# Mutating a nanobody against an archaeal lipoate–protein ligase

The starting design is a 117-residue nanobody that sits on an acidic helix and the neighbouring strand and loops of an archaeal lipoate–protein ligase, possibly just one domain of it. Numbering is sequential along each chain, not by an antibody scheme.

Target: MTRSGSVKVPDGKLVEVTLTGDERIESARVTGDFFLEPPEARAELEAALEGKPLDVDREALVEAIEAVDAQFIGFDADHLAEATMEAIA

Starting design: EVQLVESGGGLVQPGGSLRLSCVGSGRISRAAFMGWYRQAPGQEPEFLARIWRSGNLRYADSVKGRFTISRDLAKSTVYLQMDYLKPEDTAVYYCNAHSNRRSTSAWGQGTQVTVSS

Backbone model:
Amino acid sequence: MTRSGSVKVPDGKLVEVTLTGDERIESARVTGDFFLEPPEARAELEAALEGKPLDVDREALVEAIEAVDAQFIGFDADHLAEATMEAIA
Amino acid sequence: EVQLVESGGGLVQPGGSLRLSCVGSGRISRAAFMGWYRQAPGQEPEFLARIWRSGNLRYADSVKGRFTISRDLAKSTVYLQMDYLKPEDTAVYYCNAHSNRRSTSAWGQGTQVTVSS
């Protein structure tokens, strides 16, 4: 079963999370019209969500997301955490 | 918000060395990266070196082998060791940090490095 969530950032950018898993996030896909530098860090960003229990604390998600070796452009860790919490709700 | 203060600039002869310091006003361990740029008069800012939160490093080709970035998280400080300095290294050197929690960047005021006989 695929779950999804999204957040619209103030300037109209969309951050979307699509994930699967029963008790844990088994796979996650992060999409949207934002940018990452370097762009290949998207996989590391997705990996930061994977393995988390579906009852994960929001702050724990924010900490995992913000630690990725990338510059987030057009969104922040709180935005992605919010989209993820929506998907698992 | 992180505030950054650079120090360690000055006048040095060609072939000499300097160590720049950048002290942060918060836990720099939460920054996604910290790094160094420089700008000579009339030039665009130039990326030099970056240290990611993980400890991974990146250098501009122009300074590889001569410049070394490092950090001391306990002192909230990032360093740039500059060796084999050349006159073309003359510039104002800036430290920066980026945080992904709010997607914000901070810059220091700059420190002048002058390489001249």
């Amino acid at each position: 079963m695929t779950r999804s969530g999204s957040v619209k950032v103030p300037d109209g950018k969309l951050v979307e999370v699509t994930l699967t898993g029963d008790e844990r996030i088994e796979s996650a896909r992060v999409t949207g019209d934002f940018f990452l530098e370097p762009p290949e860090a998207r996989a590391e960003l997705e990996a930061a969500l994977e393995g988390k229990p579906l009852d994960v604390d929001r702050e724990a998600l924010v900490e995992a997301i913000e630690a990725v070796d990338a510059q987030f452009i057009g969104f922040d860790a709180d935005h992605l955490a919010e989209a993820t919490m929506e998907a698992i709700a | 918000e992180v505030q950054l203060v650079e120090s360690g600039g000055g006048l040095v002869q060609p072939g000499g060395s300097l160590r720049l310091s950048c002290v942060g006003s918060g836990r720099i361990s939460r920054a996604a990266f910290m790094g160094w740029y420089r700008q000579a008069p009339g030039q665009e800012p130039e990326f030099l070196a970056r240290i990611w939160r993980s400890g991974n490093l990146r250098y501009a080709d122009s300074v590889k082998g001569r410049f070394t970035i490092s950090r001391d998280l306990a002192k909230s400080t990032v360093y740039l060791q500059m060796d084999y300095l050349k006159p073309e290294d003359t510039a104002v050197y800036y430290c920066n940090a980026h945080s992904n929690r709010r997607s914000t960047s901070a810059w220091g005021q700059g420190t002048q490095v002058t390489v001249s006989s």

In CDR1, R30 forms a salt bridge with target E66, and F33 rests against Q71. In CDR2, W52 covers target P38, D69 and A70, R53 also pairs with E66, and S54 and N56 hydrogen-bond to D69. In CDR3, H98 touches target Q71, N100 and S103 bond to the target's backbone, and R101 pairs with E59 and E66.

Plausible as they may look, all structures and binding effects here are computed, not measured. Each design is built on and compared with the reference, meaning the best design so far. Mutations are always in the binder.

## W52F+N100G

The predicted verdict on W52F+N100G is strongly destabilizing for binding. No reliable pose emerges. Phenylalanine offers less surface than W52 to target P38, D69 and A70, while glycine removes the amide that bonds to the backbone of A70 and F72. Either could be responsible.

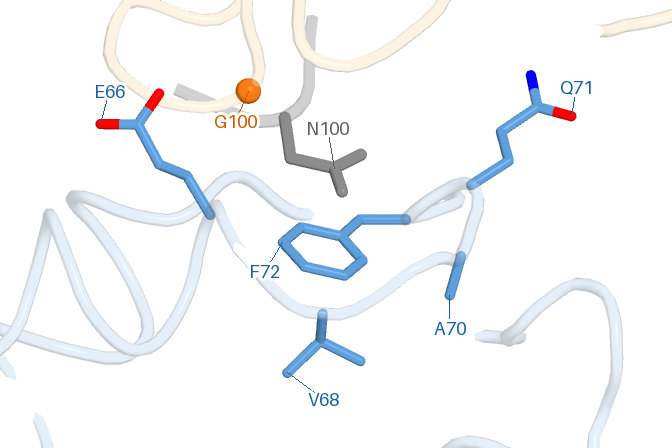
N100G near target E66, A70 and F72, with the old side chain gray, the new one orange and target residues blue. Each close-up shows one of several predicted models, with close polar atoms joined by dashes; the text counts only contacts that most of the models share.

## R30Y+N100K

The complex bearing R30Y+N100K is predicted to be far looser than with the reference, and its geometry is uncertain. Tyrosine cannot replace R30's salt bridge to target E66. Lysine suits an acidic surface in principle, but may be too long for N100's spot against the backbone.

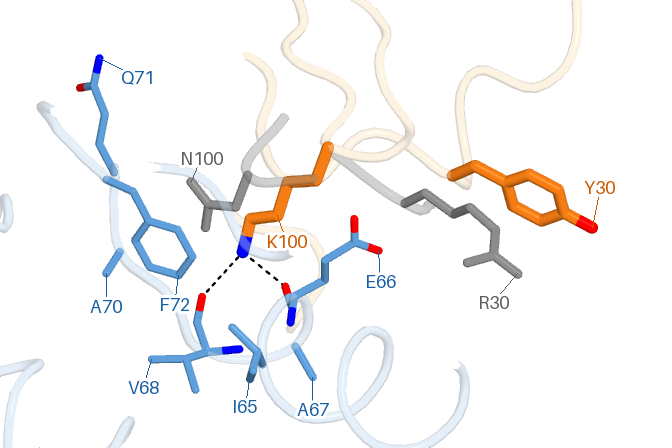
N100K and R30Y near target E66, A67, A70 and F72.

## N100E+R102M

Carrying N100E+R102M, the binder is expected to be much weaker, with no dependable placement. R102 only grazes target D76, but together these mutations remove a positive charge and add a negative one, plausibly a poor match for this acidic patch.

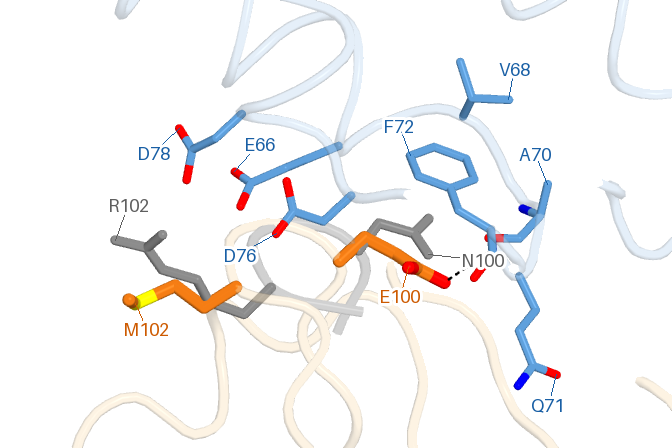
N100E and R102M near target E66, F72, D76 and D78.

## H98Y

H98Y comes out about neutral for predicted binding. Tyrosine keeps histidine's contact with target Q71 and adds a hydrogen bond to the F72 backbone. Binder N100 trades its own F72 bond for bonds to the E66 and V68 backbone, and F33 loses Q71. The gains and losses may cancel, and H98 stays.

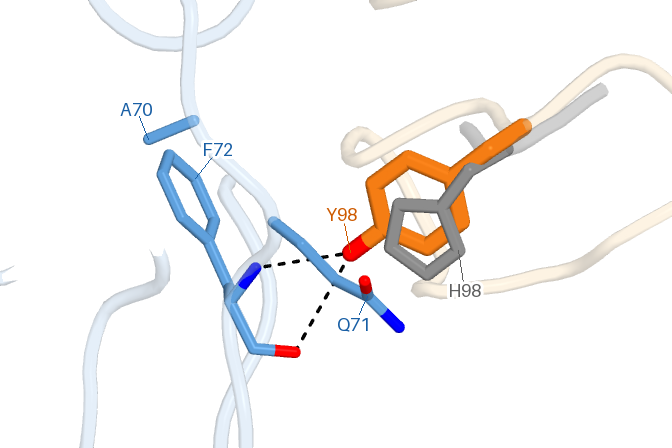
H98Y beside target A70, Q71 and F72.

## S54N+S103N

With S54N+S103N, the modelled complex is far looser, and no convincing pose is found. In the reference, S54 bonds to target D69, while S103 bonds to the F72 backbone and touches D76. A longer amide might upset either arrangement, but the pair cannot tell us which.

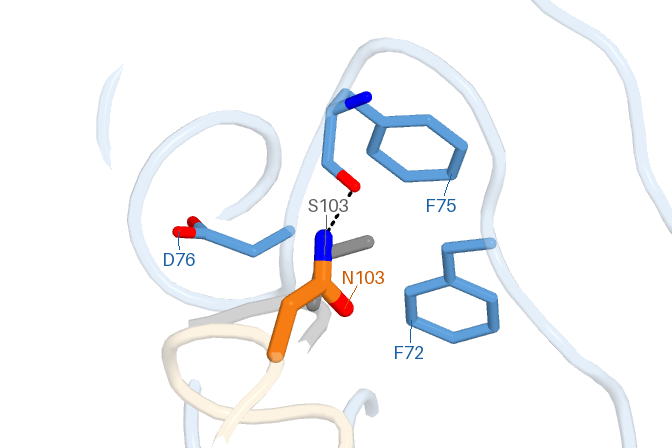
S103N beside target F72, F75 and D76.

## A32G+R53L

Carrying A32G+R53L, the binder is predicted to be weaker. Leucine keeps R53's packing on target A67 but gives up the E66 salt bridge. Glycine loses A32's faint contacts with E66, V68 and A70, and the backbone bond from binder S54 to D69 disappears. Lost charge pairing and a floppier CDR1 are both possible causes.

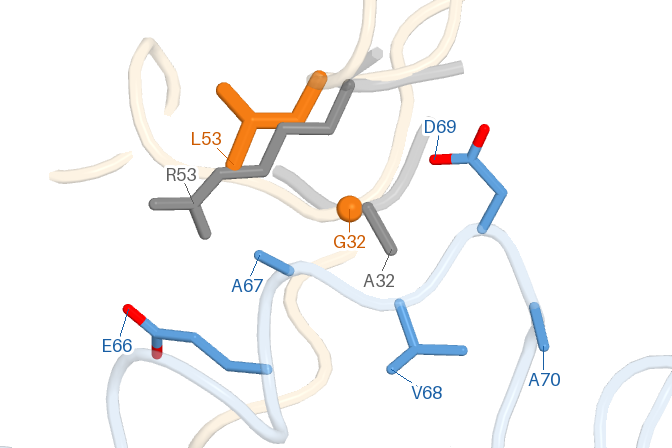
R53L and A32G near target E66, A67, V68 and A70.

## F33H

F33H is computed to be strongly destabilizing for binding. Histidine makes a hydrogen bond to target Q71 where phenylalanine packed against it. The likely lesson is that an exposed hydrogen bond, which competes with water, is poor payment for a nonpolar ring's contact.

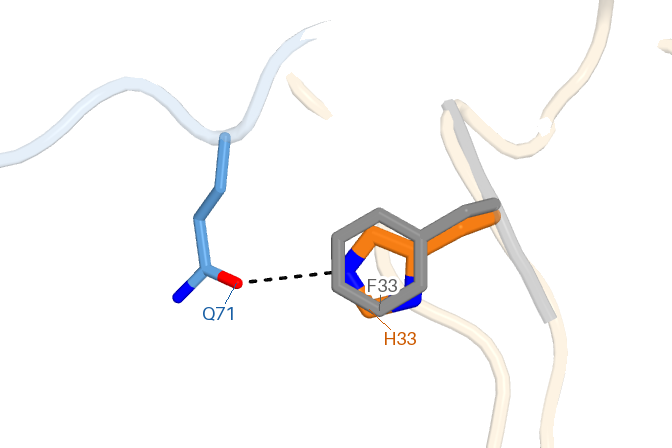
F33H beside target Q71.

## A32M

The complex bearing A32M is predicted to be tighter, making this the new reference. The contacts do not explain why. Alanine brushes target E66, V68 and A70, whereas methionine has no consistent partner. Binder W52 also loses P38, S54 its backbone bond to D69, and S103 its bond to F72.

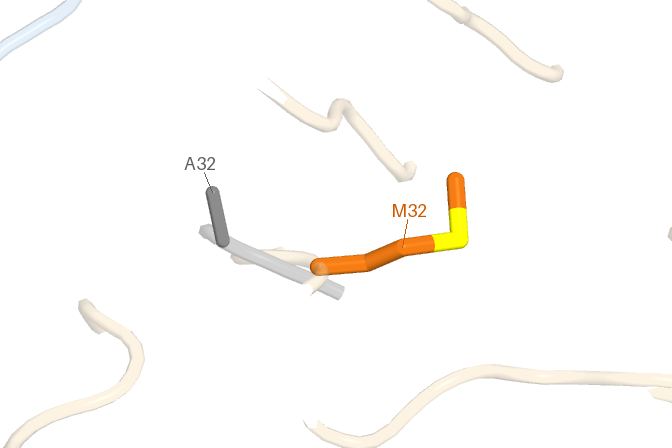
A32M, with the old binder laid onto the new pose and no target residue near enough to draw.

## R53Y+N100S

Carrying R53Y+N100S, the binder is expected to be far weaker than the A32M reference, and it has no trustworthy pose. Tyrosine removes the charge that pairs with target E66. Serine remains polar, but may be too short to reproduce asparagine's bonds to the target backbone.

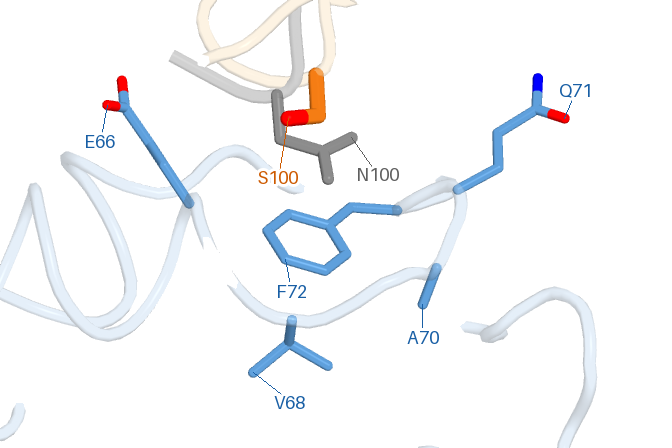
N100S near target E66, A70 and F72.

## H98Y on the A32M background

Here H98Y is predicted to be strongly destabilizing for binding. The reference has H98 against target Q71, but the tyrosine version cannot be placed reliably. This mutation looked neutral alongside A32, so its effect appears to depend on the background, for reasons the contacts leave open.

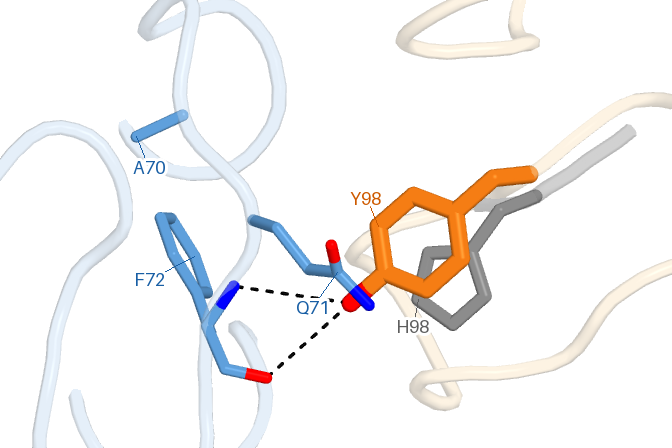
H98Y beside target A70, Q71 and F72.

## S99H

The modelled complex with S99H is about as tight as the reference. Both side chains merely skim target E66. Binder R101 gains packing on D78 but also approaches the target's R58, a like charge, so the effects may offset. S99 is kept.

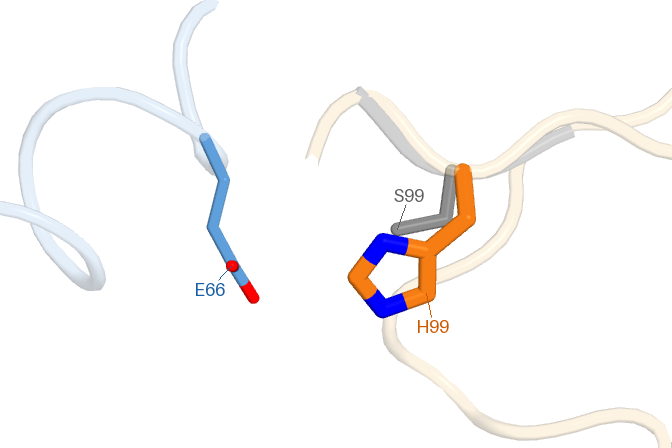
S99H beside target E66.

## W52Y+S103N

Carrying W52Y+S103N, the binder is predicted to be stronger and becomes the reference. Tyrosine preserves the packing on target D69 and A70. Where S103 by now only grazes F75 and D76, asparagine bonds to the backbone of F72 and F75 and packs against D76.

Elsewhere, binder R50 gains a salt bridge to target E37, N100 swaps its bond to the F72 backbone for one to E66's, and R101 bonds backbone to backbone with A77. R53 loses its E66 salt bridge, and H98 loses Q71.

Asparagine's extra reach is an attractive explanation, but neither mutation is isolated. Its success here does suggest that the earlier S54N+S103N result owed something to S54N or to the background.

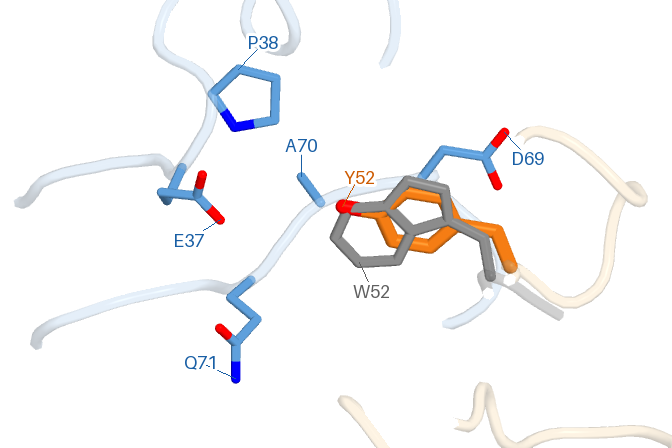
W52Y near target E37, P38, D69, A70 and Q71.

## M32S+R50H

M32S+R50H is computed to stabilize binding, and both mutations join the reference. Unlike methionine, the small polar serine finds a partner, bonding to the backbone of target E66. Histidine gives up R50's salt bridge to E37 and its hydrogen bond and packing with Q71, which it only brushes.

Meanwhile, binder F33 gains packing on A70, and R53 recovers its E66 salt bridge. The smaller side chains may let the loops settle better, though the credit cannot be divided.

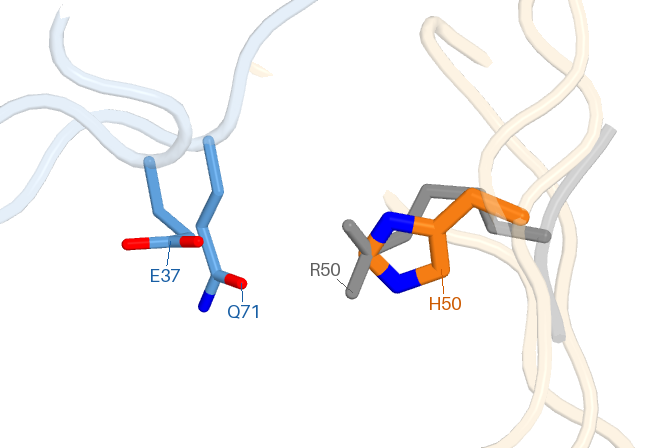
R50H beside target E37 and Q71.

## R102F

The complex bearing R102F is predicted to be much like the reference in strength. Arginine lightly touches target D76 and D78. Phenylalanine packs on D78, but binder R101 loses its backbone bond to A77. The charge at 102 seems dispensable, yet the ring brings no clear benefit, so R102 stays.

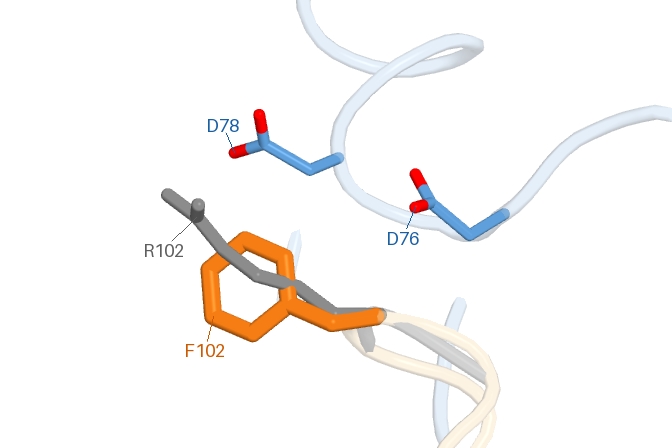
R102F beside target D76 and D78.

## N100G

Carrying N100G alone, the binder is expected to be far weaker. Glycine keeps the backbone-to-backbone bond with target A77, but loses asparagine's bonds to the E66 and A70 backbone and its packing on E66 and F72. Binder F33 also loses A70, while R101 trades its E66 salt bridge for D78 and nears target R58. A new bond from S99 to E66 does not compensate.

This single mutation suggests that the asparagine side chain anchors CDR3, which fits the earlier losses in designs with glycine, lysine, glutamate or serine here.

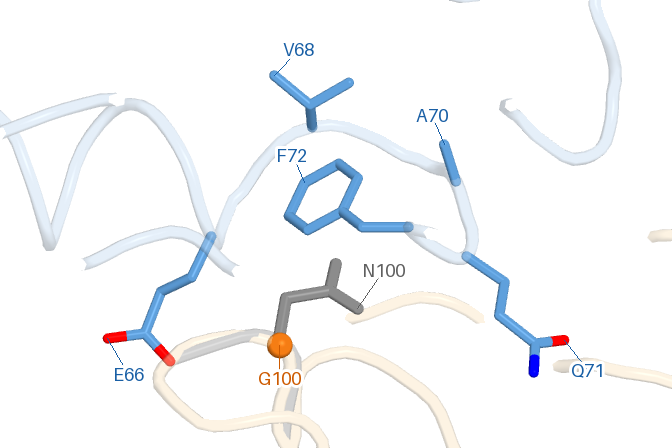
N100G near target E66, V68, A70, Q71 and F72.

## N100L+R101K

N100L+R101K is predicted to be strongly destabilizing for binding, and yields no credible pose. Leucine is close to asparagine in size, but its side chain cannot hydrogen-bond. Lysine keeps the charge of R101, yet may not span target E59, E63 and E66 as arginine's broad guanidinium group does. Given the N100G result, this design says little about lysine alone.

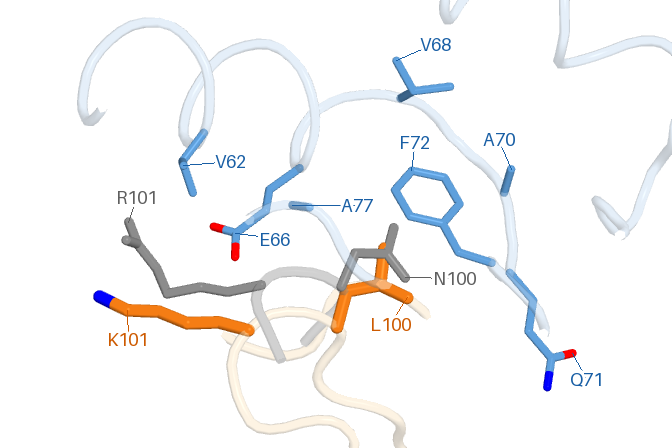
N100L and R101K near target V62, E66, A70, F72 and A77.

## The best design and what the target wants

The best design overall is the M32S+R50H reference, which is A32S+R50H+W52Y+S103N relative to the start. Its modelled interface is confident, and its predicted binding is far better than the starting design's.

Final design: EVQLVESGGGLVQPGGSLRLSCVGSGRISRASFMGWYRQAPGQEPEFLAHIYRSGNLRYADSVKGRFTISRDLAKSTVYLQMDYLKPEDTAVYYCNAHSNRRNTSAWGQGTQVTVSS

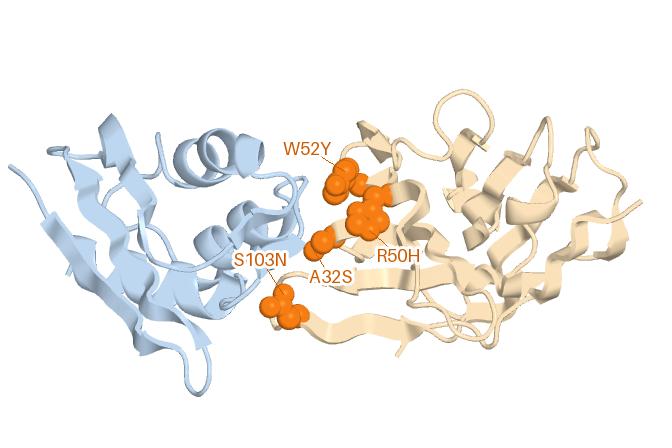
The whole final complex, with the target pale blue, the binder pale orange and side chains that differ from the start as orange spheres.

The predictions favor short polar side chains that bond to the target's exposed backbone. Binder N100 has the best support, bonding to E66 and A70. N103 does similar work at F72 and F75, as does S32 at E66, although each arrived with a second mutation.

Around these, the models favor positive charge facing the target's acidic residues: binder R101 against E59, E63 and E66, R53 against E66, and the unmutated binder R58 against E37. They also favor aromatic packing, with F33 on target A70 and Q71 and tyrosine or tryptophan at 52 on D69 and A70. Binder S54 and N56 supply hydrogen bonds to D69.

The predictions argue most clearly against replacing N100, putting histidine at 33, or assuming that H98Y is harmless in a new background. Both designs that remove R53 also fare worse, though neither isolates it. Positions 99 and 102 each tolerate the one substitution tested singly, without a predicted gain.